# A helical minibinder against a PIN domain protein

A histidine stands out from the binding site on this target, a PIN domain-containing protein from the Patescibacteria group. Beside it lies a patch of phenylalanines bordered by polar and charged side chains. The binder is a 63-residue miniprotein that meets this surface with two helices. All structures and binding effects described here are computed, and none is measured.

Target sequence: MKITLDSMLFIYLFEADERYLSQVNTLFERVEKGEDEAIISMITPLEVLSAPKLEGSAHLAAFENFFQKTPHLILVPVNWEVMQEAAKLRRKYQHLRTPDSIQIATALVGGSERFVTGDVGLSQLSPPPLPISQLEKN

Starting binder: NPEIDRLKAELDKKEVKMLALGEAIKTDDKAGEFRLAAVAYAKVEKKYDKAKRAYNKEHGLPN

Folding the sequences together gives this model.
Amino acid sequence: MKITLDSMLFIYLFEADERYLSQVNTLFERVEKGEDEAIISMITPLEVLSAPKLEGSAHLAAFENFFQKTPHLILVPVNWEVMQEAAKLRRKYQHLRTPDSIQIATALVGGSERFVTGDVGLSQLSPPPLPISQLEKN
Amino acid sequence: NPEIDRLKAELDKKEVKMLALGEAIKTDDKAGEFRLAAVAYAKVEKKYDKAKRAYNKEHGLPN
């Protein structure tokens, strides 16, 4: 299945957020096995790699390798087509913030069958722009 | 502080493992092992940071 993972899922993973860690580990395990293909916006590594504690750190190169080399993790640039779709989403959902519009637009342009998020606000978009799965807290 | 020293030693050990696996992703497809090592590092980091904040608060120190 083609899925798009919200950038917060990567943050939950790498911060070991106990609320979501079990579910996030299962999702990444499926991607690593090739059972799912993860279609990911380029703004996801932007958000993860922007953490100030990474400045001058050997951790930075490790996380860069993770995004660039993990099998079945497909990075999609914010190109004109993604931008056009994101703009359309913001016209339709007036409270939708720019990063979220790019994430959902990437899912649509990339042909993802599902968008996975921990954000209640995104899971409550009506009508939903595609099937949205909300993470459940432990 | 013995607890902080212990957590720092554990943190350093997990950091070495995580970084080695992160480099191996380029050649050995170790993304899954890297993921698990990064989670283990983050769990110890949270304990270490909490212990340091408590110590600094108790002793009137900045972080």
């Amino acid at each position: 299945m083609k899925i798009t993972l919200d950038s917060m899922l990567f943050i939950y993973l790498f911060e070991a957020d106990e609320r979501y860690l079990s579910q996030v580990n299962t999702l990444f395990e499926r991607v690593e096995k090739g059972e799912d293909e993860a279609i990911i916006s380029m703004i996801t590594p932007l958000e993860v790699l922007s953490a100030p504690k990474l400045e001058g750190s050997a951790h930075l190169a490790a996380f860069e390798n993770f995004f660039q080399k993990t099998p079945h993790l497909i990075l999609v640039p914010v190109n004109w087509e993604v931008m056009q779709e994101a703009a359309k989403l913001r016209r339709k959902y007036q409270h939708l913030r720019t990063p979220d519009s790019i994430q959902i637009a990437t899912a649509l342009v990339g042909g993802s069958e599902r968008f996975v998020t921990g954000d209640v606000g995104l899971s409550q978009l009506s009508p939903p722009p595609l099937p949205i799965s909300q993470l459940e807290k432990n | 502080n013995p607890e902080i020293d212990r957590l720092k030693a554990e943190l350093d050990k997990k950091e070495v493992k995580m970084l080695a696996l992160g480099e191996a992703i380029k050649t050995d497809d170790k993304a899954g092992e890297f993921r698990l090592a990064a989670v283990a590092y983050a769990k110890v980091e949270k304990k270490y940071d909490k212990a340091k904040r408590a110590y600094n608060k108790e002793h009137g120190l900045p972080n």

Each round mutates the binder and compares the result with the parent sequence, the best design so far.

## Helix 2 and the aromatic patch

Round 1 changes R to D at position 35 and E to K at position 45. Binder R35 packs against target L13 and F28, hydrogen-bonds to N25 and forms a salt bridge with E32, while binder E45 pairs with target K53. The mutations are predicted to be strongly deleterious. No reliable pose emerges, so the new contacts are unknown, but both reversals would put like charges where salt bridges stood.

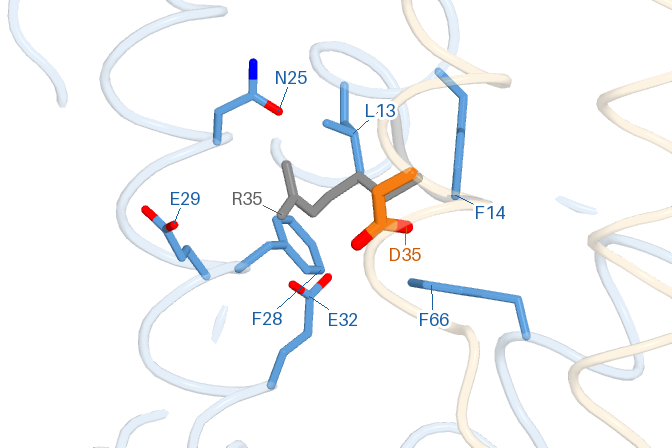
R to D at position 35, overlaid on the parent's pose near target L13, N25, F28 and E32, with the old side chain gray, the new one orange and target residues blue. These views use one predicted model apiece and draw its polar contacts as dashes; some don't hold up in repeat predictions, and the text doesn't count them.

Round 2 changes E to D at position 33, which has no stable target contact, and F to W at position 34, which rests on target F14, A62, F63 and F66. The pair is expected to enhance affinity and becomes the parent sequence. Binder W34 has the same partners, and D33 still has none. The larger ring may cover more hydrophobic surface, but neither mutation can be credited alone.

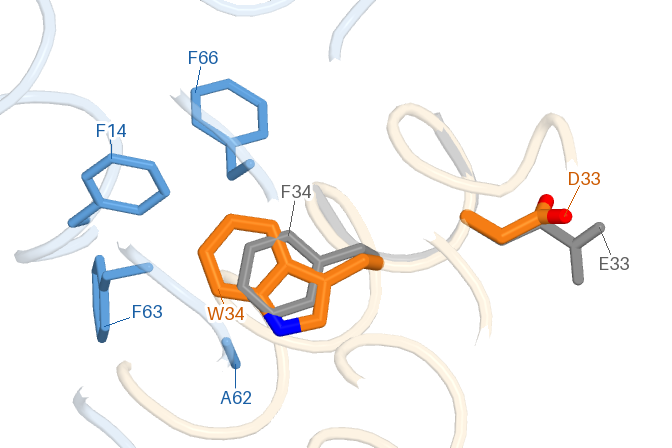
F to W at position 34 and E to D at position 33, with target F14, A62, F63 and F66.

In round 3, W to A at position 34 replaces the ring on that patch, and Y to W at position 41 alters a contact with target H59. A large loss of affinity is predicted. Binder W41 adds a hydrogen bond to the histidine, but A34 loses the patch and helix 1 rearranges its contacts. Leaving the target's phenylalanines uncovered is the likeliest cost.

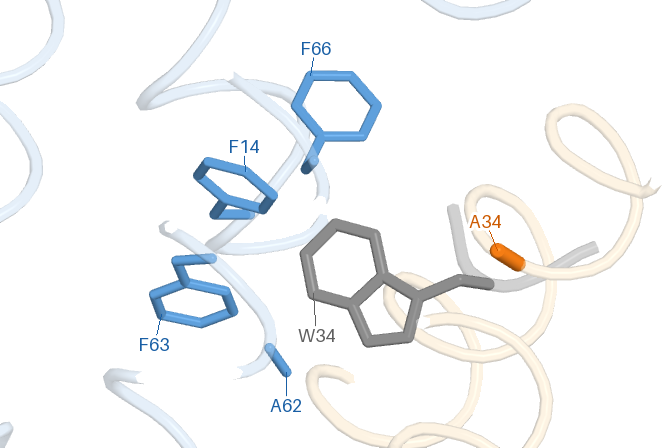
W to A at position 34, with target F14, A62, F63 and F66.

## Helix 1 and the surroundings of target H59

Round 4 changes I to V at position 25, which packs on target N65, F66 and K69, and A to L at position 42, which grazes target F14, E15 and A16. This is expected to reduce affinity sharply. Binder L42 now lies against target F14, but V25 no longer reaches F66. Valine may be too short, or leucine may crowd its neighbours.

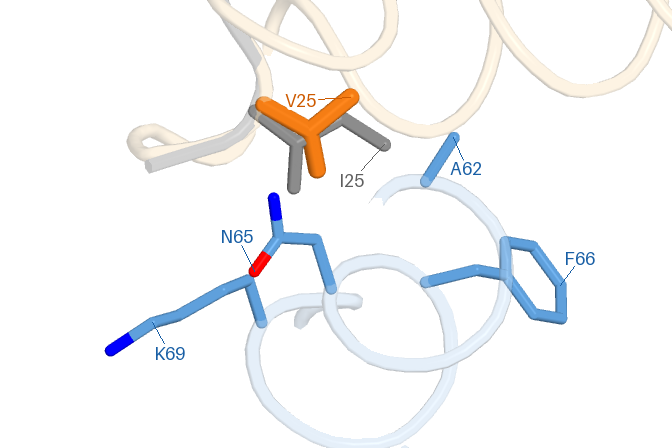
I to V at position 25, with target A62, N65, F66 and K69.

Round 5 changes L to M at position 19, lying against target A58 and H59, and D to E at position 29, a loop residue brushing target P71. The prediction is strongly deleterious. Binder M19 keeps both partners, position 29 loses its faint contact, and binder K26 leaves target N65. These small shifts hardly explain so large an effect.

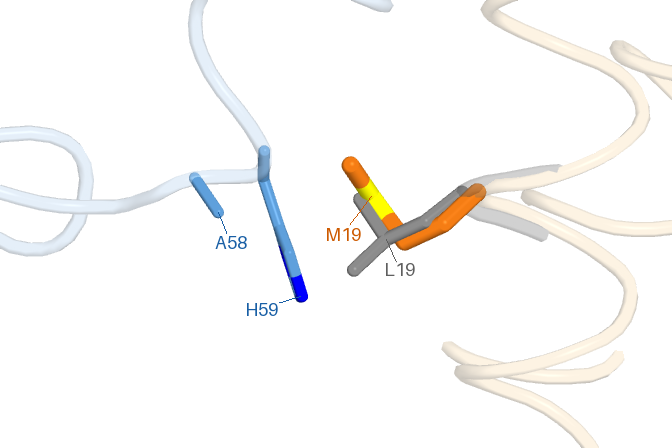
L to M at position 19, with target A58 and H59.

Round 6 brings M to I at position 18, which packs on target H59, and G to S at position 32, at the fringe of target E32. Predicted affinity falls steeply. Yet binder I18 still meets the histidine and S32 hydrogen-bonds to the glutamate, so the contacts offer no explanation.

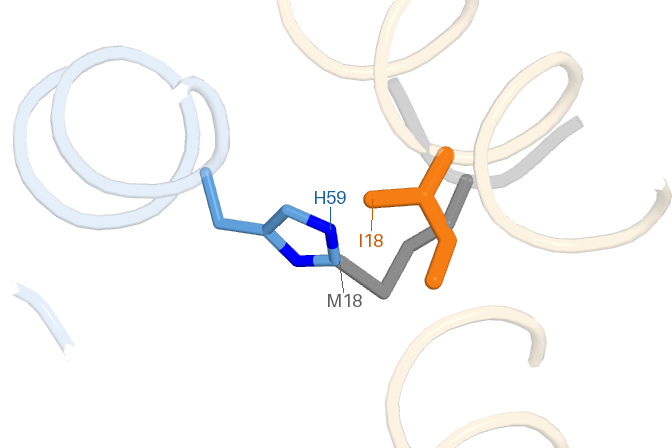
M to I at position 18, with target H59.

Round 7 changes M to Y at position 18, against target H59, and K to A at position 26, against target N65. The combination is predicted to be deleterious. Binder Y18 adds a hydrogen bond to the histidine, while A26 only skims target K69. Nearby, binder D28 gains target P71 and binder A31 loses T70. The new bond may not repay the lost packing.

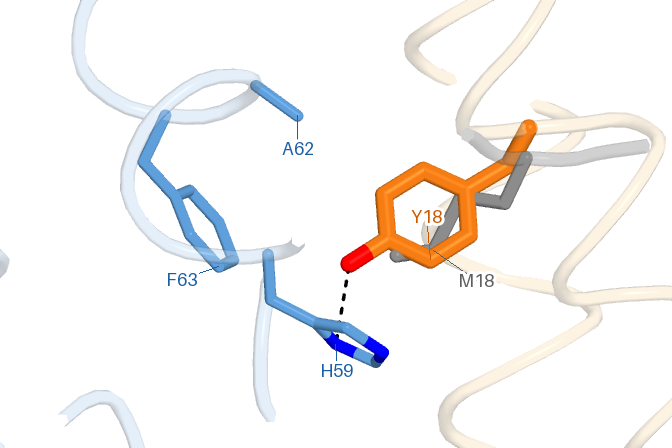
M to Y at position 18, with target H59, A62 and F63.

In round 8 the mutations are E to S at position 15, which packs on and hydrogen-bonds to target H59, and A to P at position 42, lightly touching target F14, E15 and A16. They are expected to reduce affinity greatly. Binder S15 retains only the hydrogen bond. Binder P42 settles against target E15 and A16, but I25 and K26 lose packing around target N65 and F66. Proline may distort helix 2 and shift the pose.

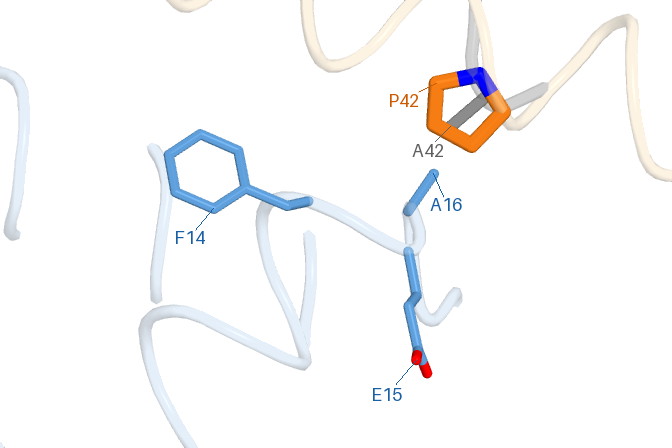
A to P at position 42, with target F14, E15 and A16.

## The turn between the helices

Round 9 changes E to D at position 23 and D to G at position 29, which make only glancing contact with target N65 and P71, respectively. The modelled effect is deleterious. Binder D23 stays marginal, G29 has no stable partner, and K26 again leaves target N65. Glycine may loosen the loop, and aspartate suits a helix less well than glutamate.

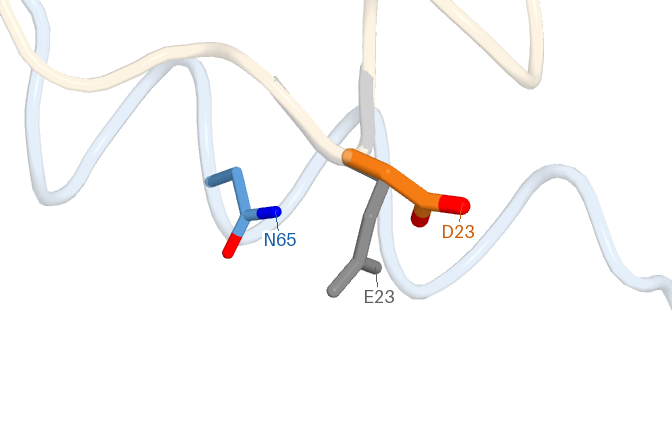
E to D at position 23, with target N65.

Round 10 tests K to H at position 26, which lies on target N65, with G to K at position 32, near target E32. Affinity is expected to drop. Binder K32 gains a salt bridge with target E29 and packs on E32, and binder D28 also gains contacts, but H26 trades N65 for faint contact with K69 and P71. An exposed salt bridge may be worth little against that loss.

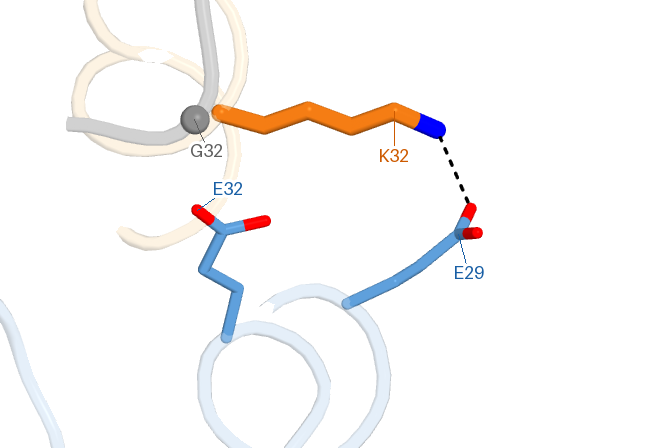
G to K at position 32, with target E29 and E32.

Round 11 changes G to P at position 22, whose backbone hydrogen-bonds to target N65, and D to N at position 29, beside target P71. This is predicted to be deleterious. Binder P22 packs on target A62 and N65 without the hydrogen bond, and N29 makes no lasting contact. Binder I25 loses target N65 and F66, and K26 loses N65, suggesting that a side chain at 22 displaces the helix.

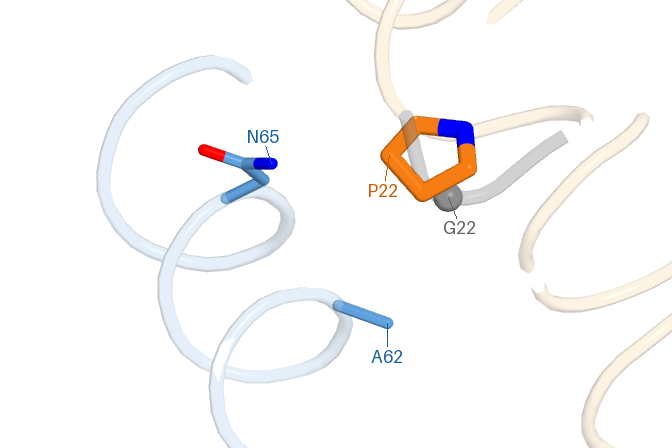
G to P at position 22, with target A62 and N65.

Round 12 introduces A to M at position 31, against target T70, and Y to M at position 41, against target H59. A strongly deleterious effect is predicted. Both methionines keep those partners, and binder M31 also reaches target P71. The contacts leave the result unexplained, though a flexible chain may support the histidine less well than a ring.

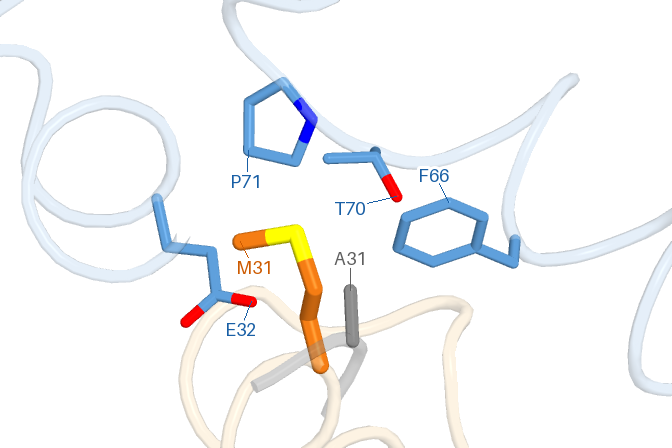
A to M at position 31, with target E32, F66, T70 and P71.

Round 13 changes G to L at position 22, backbone-bonded to target N65, and A to T at position 31, on target T70. These are expected to reduce affinity substantially. Binder L22 packs on target A62 and N65 but forfeits the hydrogen bond, and T31 gains target F66 as binder I25 loses it. Extra bulk at these close approaches plausibly disturbs the fit.

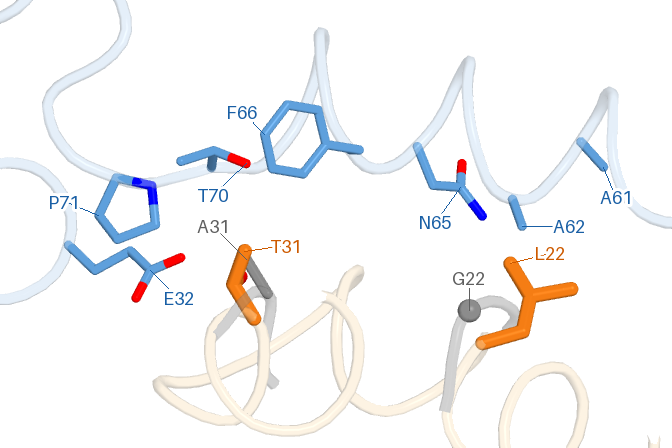
A to T at position 31 and G to L at position 22, with target A62, N65, F66 and T70.

## The edge at target N65, F66 and K69

Round 14 changes I to L at position 25, on target N65, F66 and K69, and W to F at position 34, on the aromatic patch. The pair is predicted to be beneficial and becomes the parent sequence, with D33 carried along. Both residues keep the same partners. Leucine may fit better or stabilize the helix, since it favors helices more than isoleucine does. With the original phenylalanine restored, tryptophan appears dispensable.

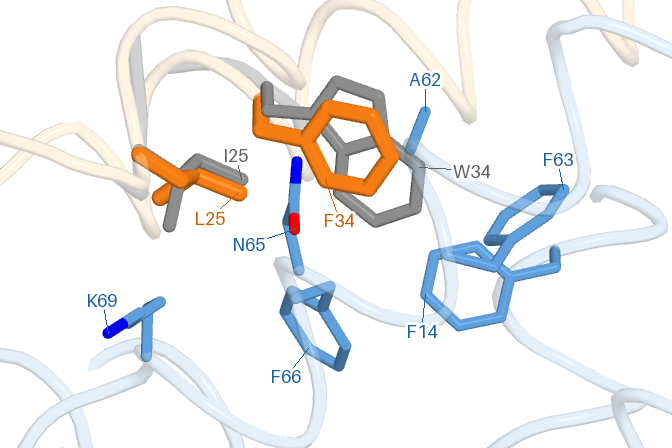
W to F at position 34 and I to L at position 25, with target F14, F63, N65, F66 and K69.

Round 15 changes L to P at position 25, on that same edge, and K to D at position 26, on target N65. Reduced affinity is expected. Binder P25 loses stable contact, D26 packs on target K69, and binder A31 slides from target T70 to P71. Proline probably both removes the packing and disrupts the end of helix 1.

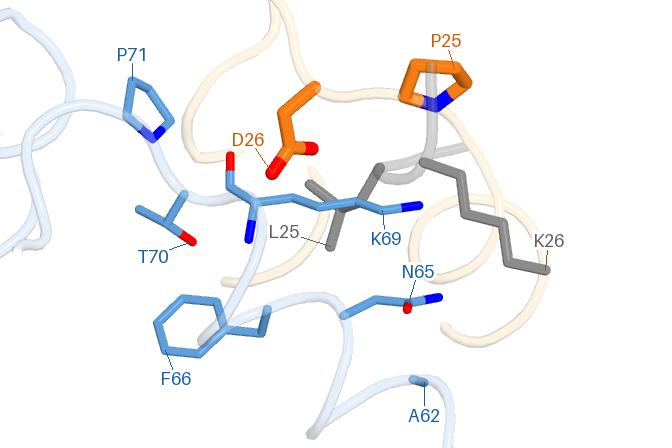
L to P at position 25 and K to D at position 26, with target N65, F66 and K69.

Round 16 combines L to F at position 25, on target N65, F66 and K69, with G to S at position 32, near target E32. The result is predicted to be strongly deleterious. Binder F25 keeps F66 and K69, but both it and K26 lose N65. Binder S32 again hydrogen-bonds to the glutamate. The ring may be too bulky, although the serine is also suspect after round 6.

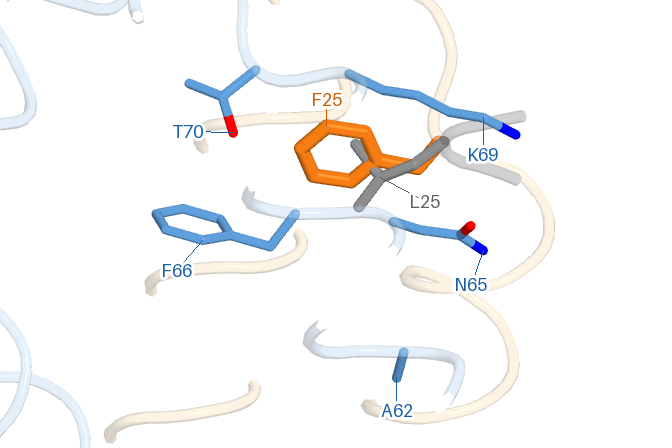
L to F at position 25, with target N65, F66 and K69.

Round 17 changes D to E at position 5, which has no stable target contact, and D to E at position 29, grazing target P71. Computed affinity drops sharply. Neither glutamate engages the target, so contacts explain little. This substitution at 29 also appears in round 5, hinting that the aspartate helps shape the binder's loop.

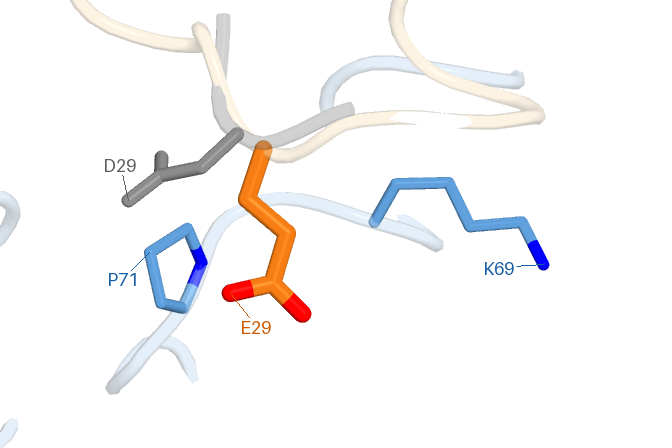
D to E at position 29, with target K69 and P71.

Round 18 changes D to L at position 29 and G to K at position 32, in light contact with target P71 and E32, respectively. The pair is expected to reduce affinity severely. Binder L29 brushes target K69, and K32 again forms a salt bridge with target E29. Any gain from that bridge may be outweighed by changes to the turn.

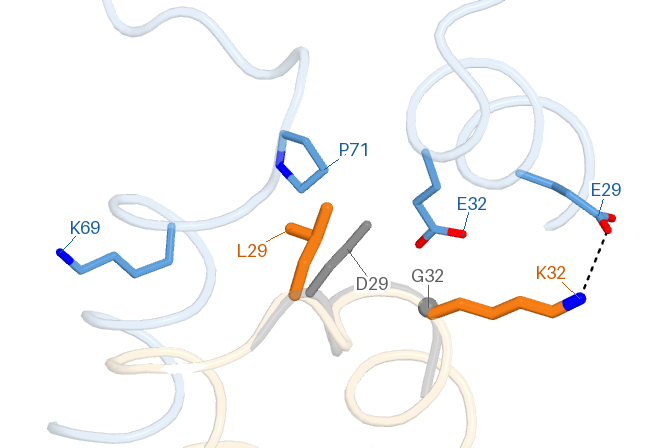
G to K at position 32 and D to L at position 29, with target E29, E32, K69 and P71.

Round 19 changes G to S at position 22, backbone-bonded to target N65, and Y to N at position 41, packed on target H59. The predicted effect is deleterious. Binder S22 touches target A62 and still hydrogen-bonds to N65, but N41 scarcely reaches the histidine. Binder L19 loses target H59, and L25 loses N65 and F66. Even serine may be too large at 22, and asparagine too short at 41.

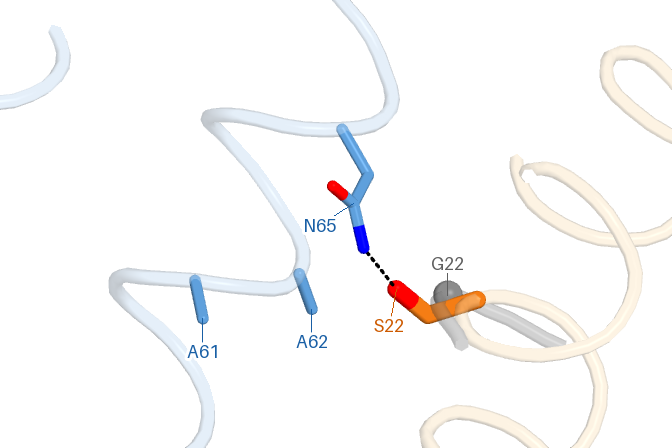
G to S at position 22, with target A61, A62 and N65.

## What the target wants

The best design is the round 14 sequence: NPEIDRLKAELDKKEVKMLALGEALKTDDKAGDFRLAAVAYAKVEKKYDKAKRAYNKEHGLPN

It differs from the start only by I to L at position 25 and E to D at position 33. Its modelled interface is confident, and it is predicted to bind far better.

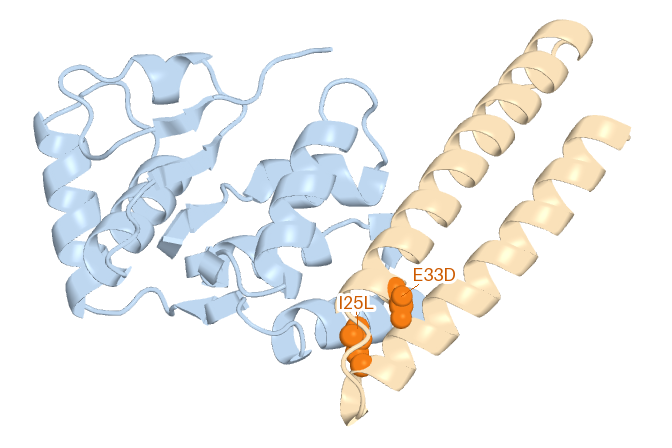
The final complex, with the target pale blue, the binder pale orange and the side chains that differ from the start as orange spheres.

Because mutations come in pairs, preferences at single positions are inferences. The predictions favor an aromatic ring at binder position 34 over target F14, A62, F63 and F66, flanked by hydrophobic A38 and V39, and a leucine at 25 that spans target N65, F66 and K69. They favor surrounding target H59 with binder E15, M18, L19 and Y41. At the rim they favor complementary charges, with binder R35, E45 and K46 facing target E32, K53 and E18, and a long lysine at 26 against target N65.

Where the chains come close, the predictions favor small residues: binder G22, A31, G32 and A42. They also favor keeping D29 in the loop, despite its slight contact. The changes to avoid are reversing the salt-bridge charges, removing the ring at 34, putting proline in the helices, and enlarging small residues merely to gain a contact.